The starting design is a helical minibinder of 70 residues that sits against the flagellar protein FliS from Bacillota, mainly by way of its third helix. Every structure and binding outcome described here is a computational prediction, with no measurement behind it.

Target sequence: MMNQAYGRSVYQKTQVTAAPQKKLIVMLYDGAIKNLKLSIMAMDEKEIEKTNTLLIKAQNIISELMITLDFEKGGEIAKSLYSLYEYMYNSLIRANIDKDRVKVEEVIKYLEELRDTWNQI

Starting binder sequence: SAEEMKEKLKDISENSDSGEEMAENLYKLIAELKREIANADDEDDKHEMKKDLVVAMFAYMMTLQDIDNR

Predicted starting complex, target first:
């Protein structure tokens, strides 16, 4: 009944101060995309150390997305999404070794597609 | 196609009365997409369907996480 929900809400200040998980996930996507786009610019300018740093920042954000997945509730769907994130992570390692901007662009497209879809619904 | 999938997801969002119902409808969409991929003959069609499947799975996981943060 709503009375219990209201009482619980009023007294649960630690949950009230937590950022919405949906917004945090979108911010992580935005951060990864930004670093990846900057890494392409650094690649084009042959700034190898800067490229390295930007790709690693994006990889760390992808790791955070992987840690965030709820396997108990998501089951096989969570495992599938984890595998996609793992593919992105490994693709960025390969792209850095090979200086392959096309592979970075592919990862950007995946991230943008997911972010844009969620923002629309 | 990406446009068609976004419209399907929007319809599910607008026509679901709760986060739980939305998750159920997304799960059904995922199952349908898996069947279509299994039955597809053309590799380009499979590739496009797999991209659609990824988007649907992402929406499902985001919906589950949104329910938890209410």
């Amino acid at each position: 009944m709503m009375n219990q929900a209201y009482g619980r809400s009023v007294y649960q200040k630690t949950q009230v101060t937590a950022a919405p998980q949906k917004k945090l996930i979108v911010m992580l996507y935005d951060g990864a995309i930004k670093n990846l786009k900057l890494s392409i610019m650094a690649m084009d300018e042959k700034e190898i150390e800067k490229t390295n740093t930007l790709l690693i920042k994006a990889q760390n954000i992808i790791s955070e997305l992987m840690i965030t997945l709820d396997f108990e509730k998501g089951g096989e769907i969570a495992k599938s999404l984890y595998s996609l994130y793992e593919y992105m992570y490994n693709s960025l390692i390969r792209a850095n070794i090979d200086k392959d901007r096309v592979k970075v662009e592919e990862v950007i497209k995946y991230l943008e597609e997911l972010r844009d879809t969620w923002n629309q619904i | 196609s990406a446009e068609e999938m976004k419209e399907k997801l929007k319809d599910i969002s607008e026509n679901s009365d709760s986060g739980e119902e939305m998750a159920e409808n997304l799960y059904k969409l995922i199952a349908e997409l898996k069947r279509e991929i299994a039955n597809a003959d053309d590799e380009d069609d499979k590739h496009e369907m797999k991209k659609d499947l990824v988007v649907a799975m992402f929406a499902y996981m985001m919906t589950l996480q949104d329910i938890d943060n209410r």

Along helix 3, binder Val54, Val55, Met57, Phe58, Met61 and Met62 meet a largely hydrophobic target surface that includes Ile25, Ile77, Leu81, Leu84 and Trp118. Binder Asp68 forms a salt bridge with target Lys73, while helices 1 and 2 add contacts with target Ile121 and Ile77.

Trial 1. Is Ser13Leu predicted to be deleterious to binding? Binder Ser13, in helix 1, only grazes target Ile121.

Result: No; it is computed to be advantageous and gives a new running best. Leu13 rests against target Ala18 and Ile121, probably covering nonpolar surface that serine leaves open. The pose also shifts: binder Lys10, Val54 and Val55 gain contacts with target Ile121, Leu114 and Trp118 respectively, while binder Phe58 loses target Tyr29 and Leu114.

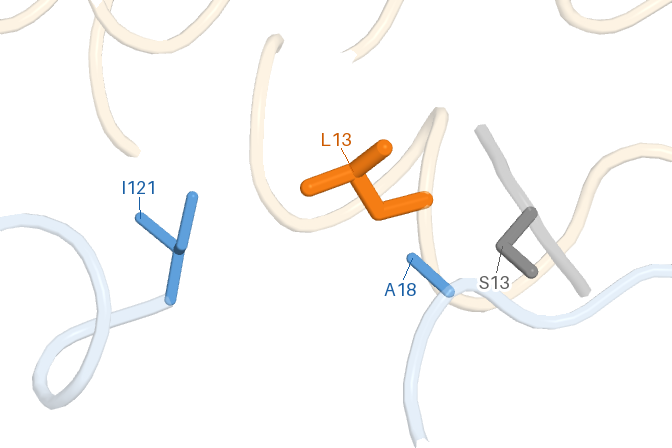
Ser13Leu beside target Ala18 and Ile121, with the old side chain gray, the new one orange and target residues blue. Only one of the repeated predictions is pictured each time, with dashes for its possible hydrogen bonds; the text follows the consensus of the predictions, so the two can differ.

Trial 2. How is predicted binding affected by Val55Met? Binder Val55, in helix 3, lies against target Thr117 and Trp118.

Result: Very negatively. The variant has no reliable placement on the target, so its contacts cannot be read. Methionine is hydrophobic like valine, but may be too long for this space.

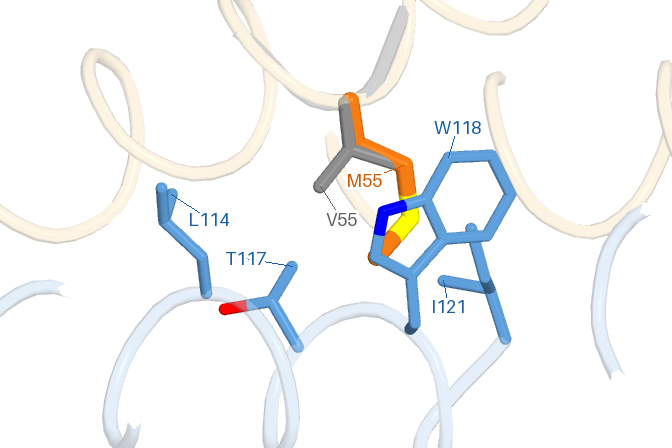
Val55Met with target Leu114, Thr117, Trp118 and Ile121.

Trial 3. Does the Met61Ile variant show enhanced predicted affinity over the running best? Binder Met61, in helix 3, nestles among target Leu69, Asp70, Gly74, Ile77, Ala78 and Leu81.

Result: No, greatly diminished, and no trustworthy complex emerges. Isoleucine is shorter and branches near the backbone, so it probably cannot follow methionine's path into this pocket.

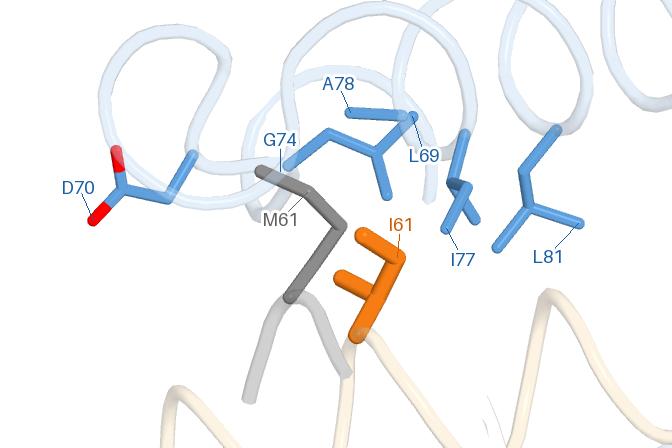
Met61Ile among target Leu69, Asp70, Gly74, Ile77, Ala78 and Leu81.

Trial 4. Is Met57Arg deleterious to modelled binding? Binder Met57, in helix 3, contacts target Ile77 and Ser80.

Result: Yes, severely deleterious. The binder's position becomes uncertain. Arginine offers a long side chain, but its charged tip is likely a poor match for the nonpolar surface around target Ile77.

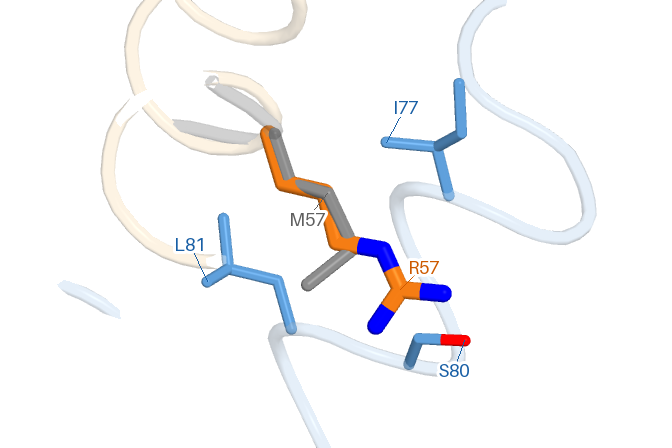
Met57Arg with target Ile77, Ser80 and Leu81.

Trial 5. How is computed binding affected by Ser16Arg? Binder Ser16, in the loop after helix 1, brushes target Val16.

Result: Negatively, by a wide margin, with no dependable pose. So light a contact does not explain the loss, though the loop may need a small residue here to hold its shape.

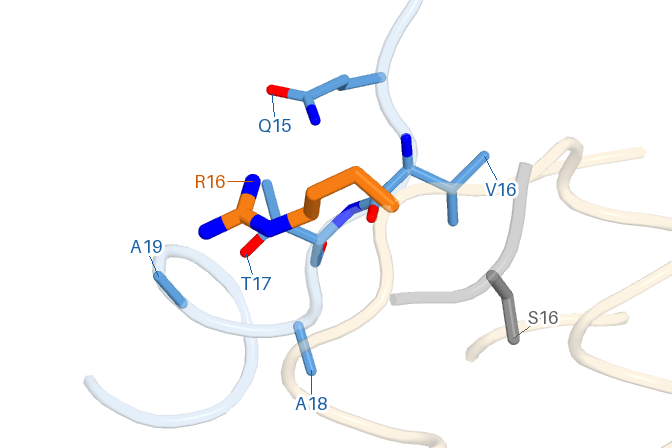
Ser16Arg beside the target stretch from Gln15 to Ala19.

Trial 6. Does the Val55Trp variant show enhanced modelled affinity over the running best? The binder valine being replaced sits against target Thr117 and Trp118.

Result: No, sharply diminished. No convincing bound arrangement is found. Together with the methionine trial, this suggests that position 55 has little room for added bulk.

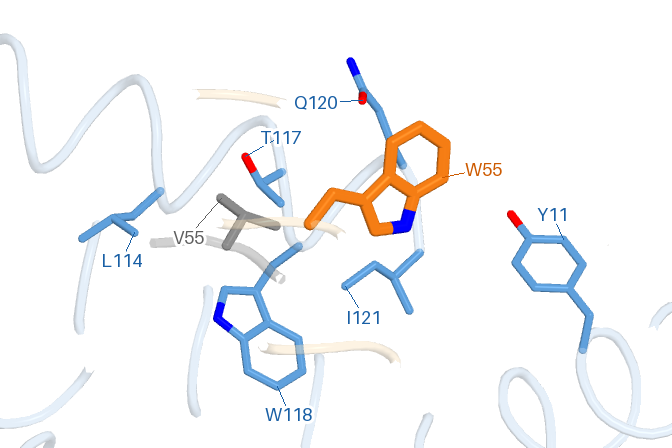
Val55Trp with target Tyr11, Leu114, Thr117, Trp118, Gln120 and Ile121.

Trial 7. Is Asp66Tyr expected to be deleterious to binding? Binder Asp66, late in helix 3, makes a hydrogen bond to target Gln21.

Result: Yes, strongly deleterious in the prediction, which leaves the docking unresolved. A large aromatic ring probably cannot reproduce the hydrogen bond geometry of the short carboxylate.

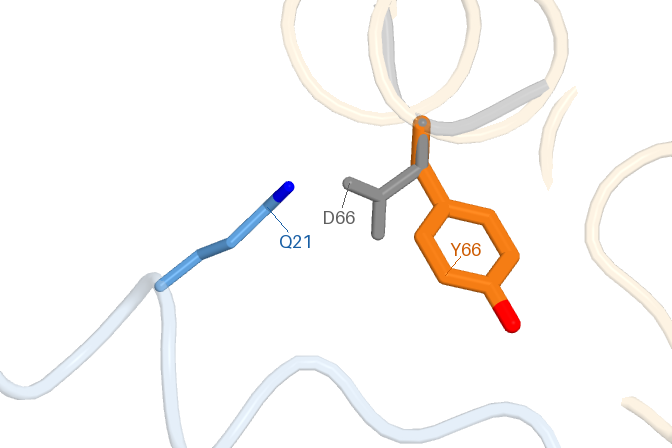
Asp66Tyr next to target Gln21.

Trial 8. How is predicted binding affected by His47Lys? Binder His47, in helix 3, is hydrogen bonded to target Glu113.

Result: Very negatively, and the binder cannot be placed with confidence. Lysine might seem a natural partner for glutamate, but histidine's shape and reach may matter more here than a positive charge.

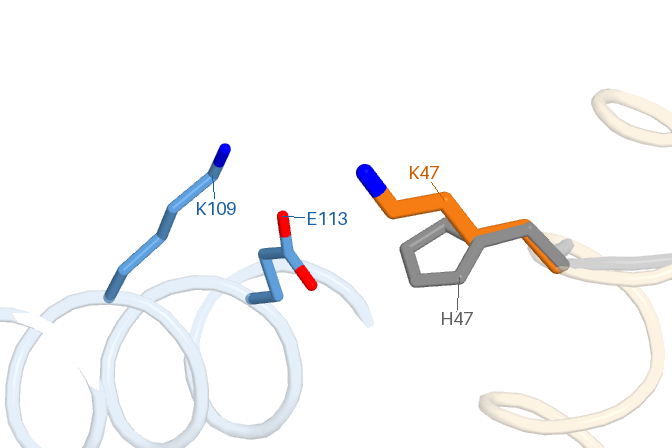
His47Lys with target Lys109 and Glu113.

Trial 9. Does the Gly19Leu variant show enhanced computed affinity over the running best? Binder Gly19, in helix 2, has only glancing contact with target Val16.

Result: Yes, enhanced, and the running best is now Ser13Leu/Gly19Leu. Leu19 still only skims target Val16, so the contacts do not account for the gain. Replacing flexible glycine with a good helix former may steady helix 2.

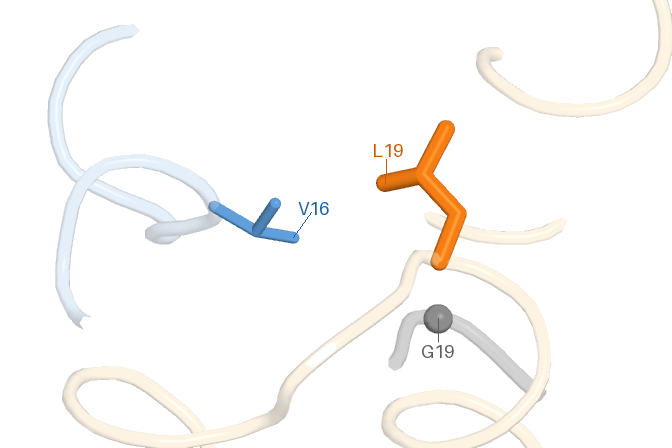
Gly19Leu beside target Val16.

Trial 10. Is Met57Ala deleterious to predicted binding? In the running best, binder Met57 lies across target Ile77, Ser80 and Leu81.

Result: Yes, highly deleterious, with no credible pose. Alanine is presumably too short to cover this patch. Given that arginine also fares badly, the position seems to need both reach and nonpolar character.

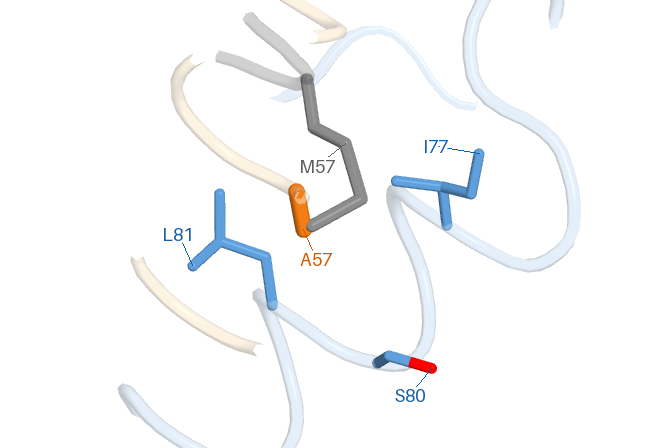
Met57Ala with target Ile77, Ser80 and Leu81.

Trial 11. How is modelled binding affected by Met61Phe? Binder Met61 still occupies the pocket lined by target Leu69, Asp70, Gly74, Ile77, Ala78 and Leu81.

Result: Very negatively. The arrangement of the complex is left in doubt. Neither a rigid ring nor branched isoleucine substitutes for methionine, which suggests that the pocket suits a slender, flexible chain.

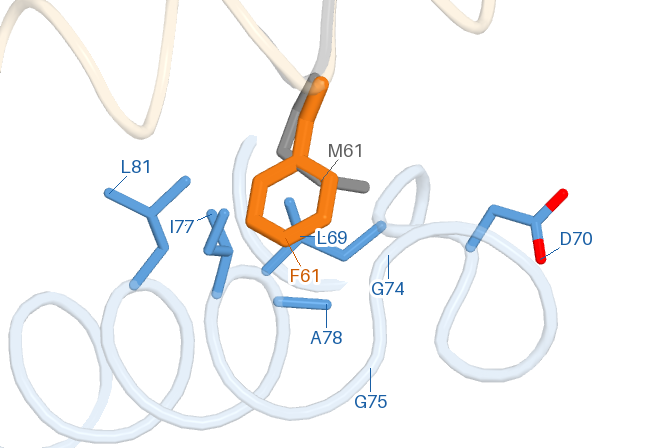
Met61Phe among target Leu69, Asp70, Gly74, Ile77, Ala78 and Leu81.

Trial 12. Does Val55Met, now made with binder Leu19 present, show enhanced predicted affinity over the running best? Binder Val55 still contacts target Thr117 and Trp118.

Result: No, greatly diminished again, and without a reliable placement. The swap in helix 2 apparently makes no extra room at position 55.

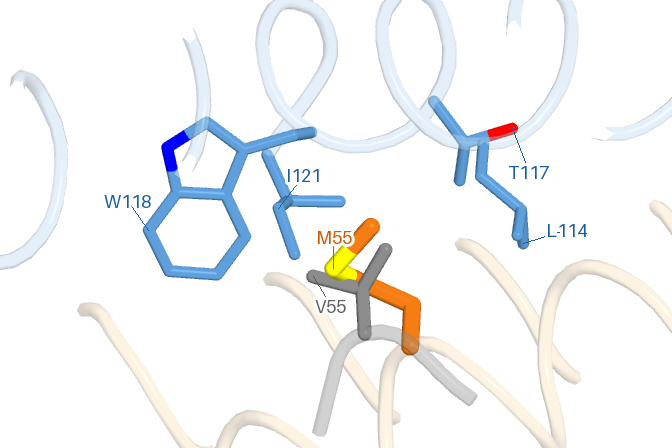
Val55Met beside target Leu114, Thr117, Trp118 and Ile121.

Trial 13. Is Leu13Phe deleterious to computed binding? Binder Leu13 rests on target Ala18 and Ile121.

Result: Yes, deleterious, so leucine stays. Phe13 keeps both contacts and also reaches target Trp118. The added contact does not explain the decline, although the stiff ring may fit less comfortably than leucine.

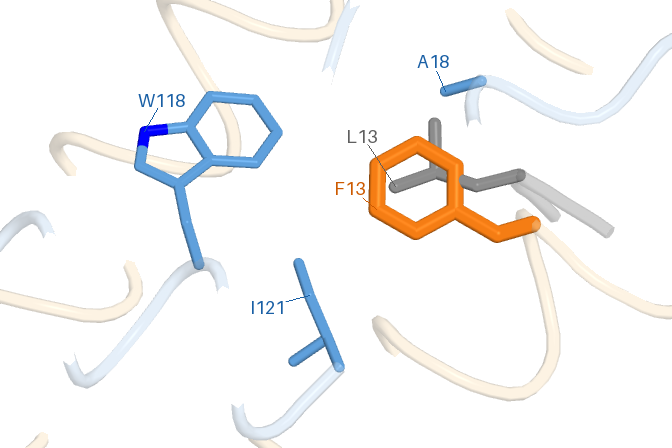
Leu13Phe with target Ala18, Trp118 and Ile121.

Trial 14. How is predicted binding affected by Asp17Leu? Binder Asp17, in the loop between helices 1 and 2, lightly touches target Lys13 and Val16.

Result: It isn't, really, and the swap is not kept. Leu17 makes only faint contact with target Thr14 and Val16, probably burying too little surface to benefit from being hydrophobic.

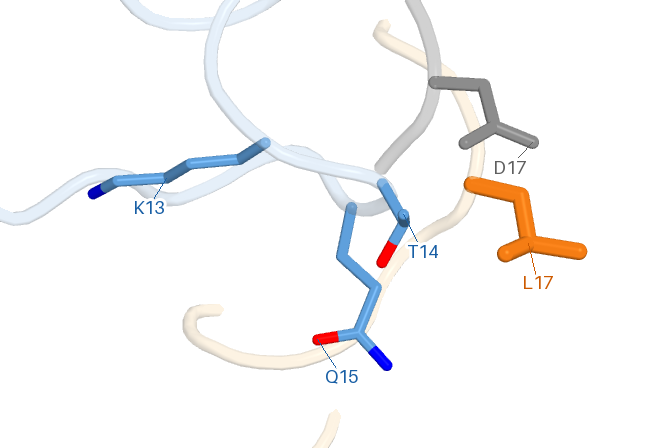
Asp17Leu near target Lys13, Thr14 and Gln15.

Trial 15. Does the Ser16Leu variant show enhanced modelled affinity over the running best? Binder Ser16 now sits just within reach of target Lys13 and Val16.

Result: No, heavily diminished, with no well-defined bound position. Both a charged and a nonpolar replacement do badly here, pointing to size, or to a role for serine in shaping the loop.

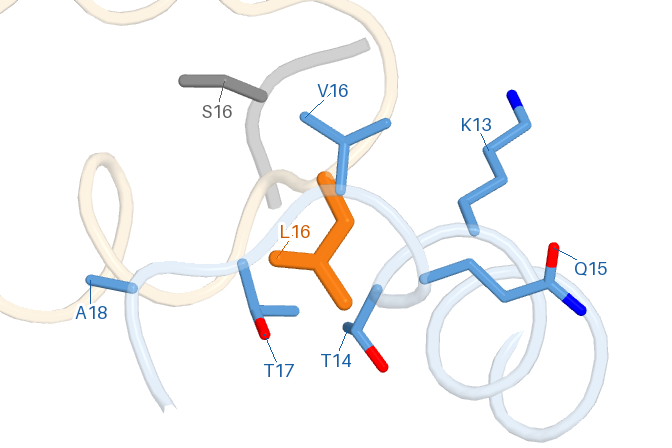
Ser16Leu beside the target stretch from Lys13 to Ala18.

Trial 16. Is Asp52Leu predicted to be deleterious to binding? Binder Asp52, in helix 3, grazes target Thr117.

Result: No; it is modelled as advantageous, and the running best becomes Ser13Leu/Gly19Leu/Asp52Leu. Leu52 touches target Thr117 and Ile121 only lightly. The benefit may come from removing a charge beside a nonpolar patch, or from leucine's greater tendency to form a helix.

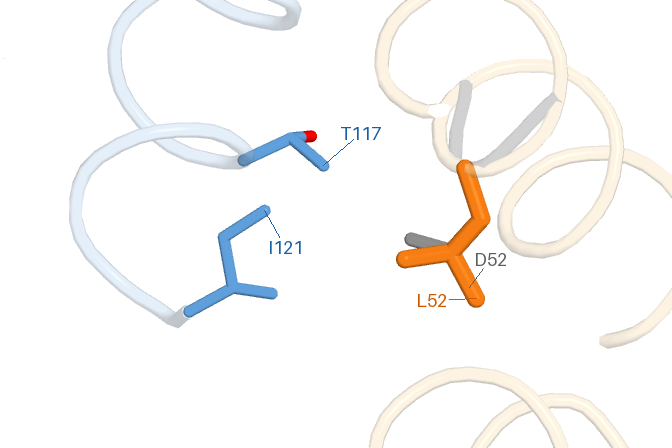
Asp52Leu with target Thr117 and Ile121.

Trial 17. How is computed binding affected by Asp17Lys? In the running best, binder Asp17 has no consistent contact with the target.

Result: Negatively, so aspartate stays. Lys17 just brushes target Thr14, which explains little. Since leucine is tolerated here, the positive charge may be the trouble, perhaps through repulsion from target Lys13.

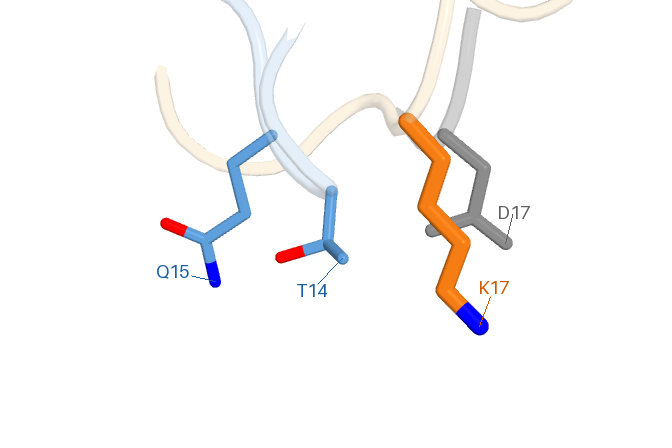
Asp17Lys near target Thr14 and Gln15.

Trial 18. Does the Leu64Tyr variant show enhanced predicted affinity over the running best? Binder Leu64, in helix 3, leans on target Lys73.

Result: No, greatly diminished. Tyr64 keeps that contact and adds a hydrogen bond to the backbone of target Lys73, while binder Gln65 gains one to the backbone of target Thr68. However, binder Met61 loses its contact with target Asp70. The ring may disturb the seating of that methionine, though the contacts do not clearly explain so large a drop.

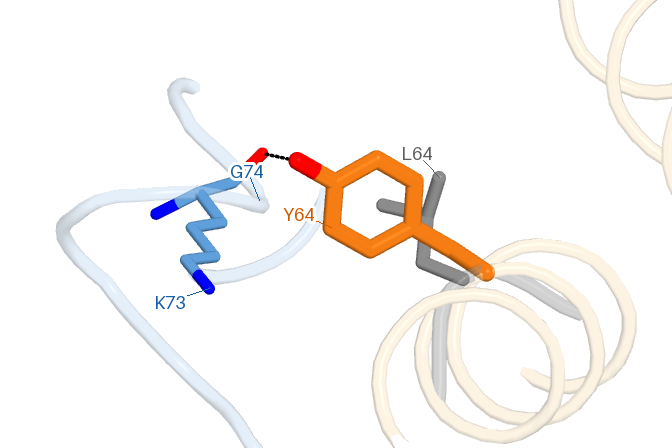
Leu64Tyr with target Lys73 and Gly74.

Trial 19. Is Phe58Glu deleterious to modelled binding? Binder Phe58, in helix 3, is surrounded by target Ile25, Leu65, Leu81, Tyr85 and Trp118.

Result: No; it is predicted to be advantageous and joins the running best. Glu58 fits against target Ile25, Tyr29, Leu81 and Tyr85 and forms hydrogen bonds with target Tyr29, Tyr85 and Trp118. Binder Ala59 also gains contact with that tryptophan. Burying a carboxylate is usually costly, but the tyrosine hydroxyls and the tryptophan NH probably compensate by acting as donors, an opportunity phenylalanine cannot use as well.

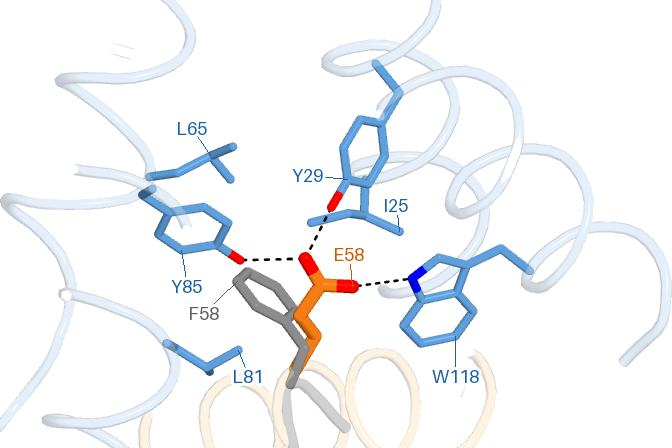
Phe58Glu among target Ile25, Tyr29, Leu65, Leu81, Tyr85 and Trp118.

The best design overall is Ser13Leu/Gly19Leu/Asp52Leu/Phe58Glu. Its predicted binding ranks far above that of the starting design, and its interface is modelled with confidence.

Final binder sequence: SAEEMKEKLKDILENSDSLEEMAENLYKLIAELKREIANADDEDDKHEMKKLLVVAMEAYMMTLQDIDNR

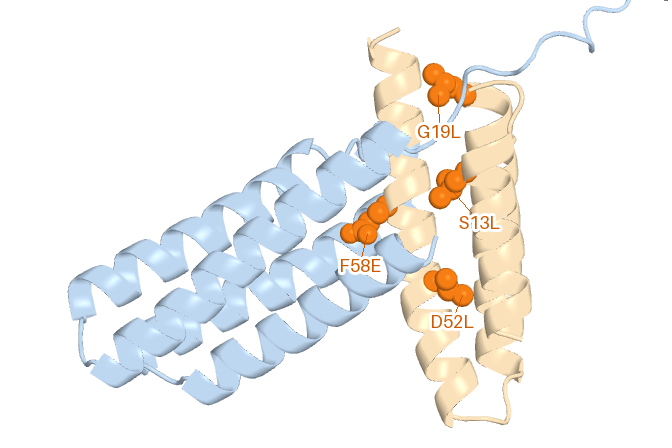
The whole final complex, with the target pale blue, the binder pale orange and the side chains that differ from the start as orange spheres.

Against FliS, the predictions favor an interface carried by binder helix 3, with closely fitted nonpolar side chains around a polar anchor. That anchor is glutamate at position 58, facing target Tyr29, Tyr85 and Trp118. Around it they favor compact valine at 55 against target Thr117 and Trp118, methionine at 57 across target Ile77 and Leu81, and methionine at 61 in the neighboring pocket.

Farther out on the binder, leucine is preferred at 13, where it meets target Ala18, and at 19, 52 and 64. Binder His47 and Asp66, seen hydrogen bonding to target Glu113 and Gln21 respectively, are worth retaining, as is the small Ser16 in the binder's loop.

The predictions argue against extra bulk at binder positions 16 and 55, alanine or arginine at 57, branching or a ring at 61, aromatic replacements at 13, 64 and 66, and lysine at 17 or 47. They favor side chains whose shape and polarity match the local surface, since added contacts alone can accompany weaker predicted binding.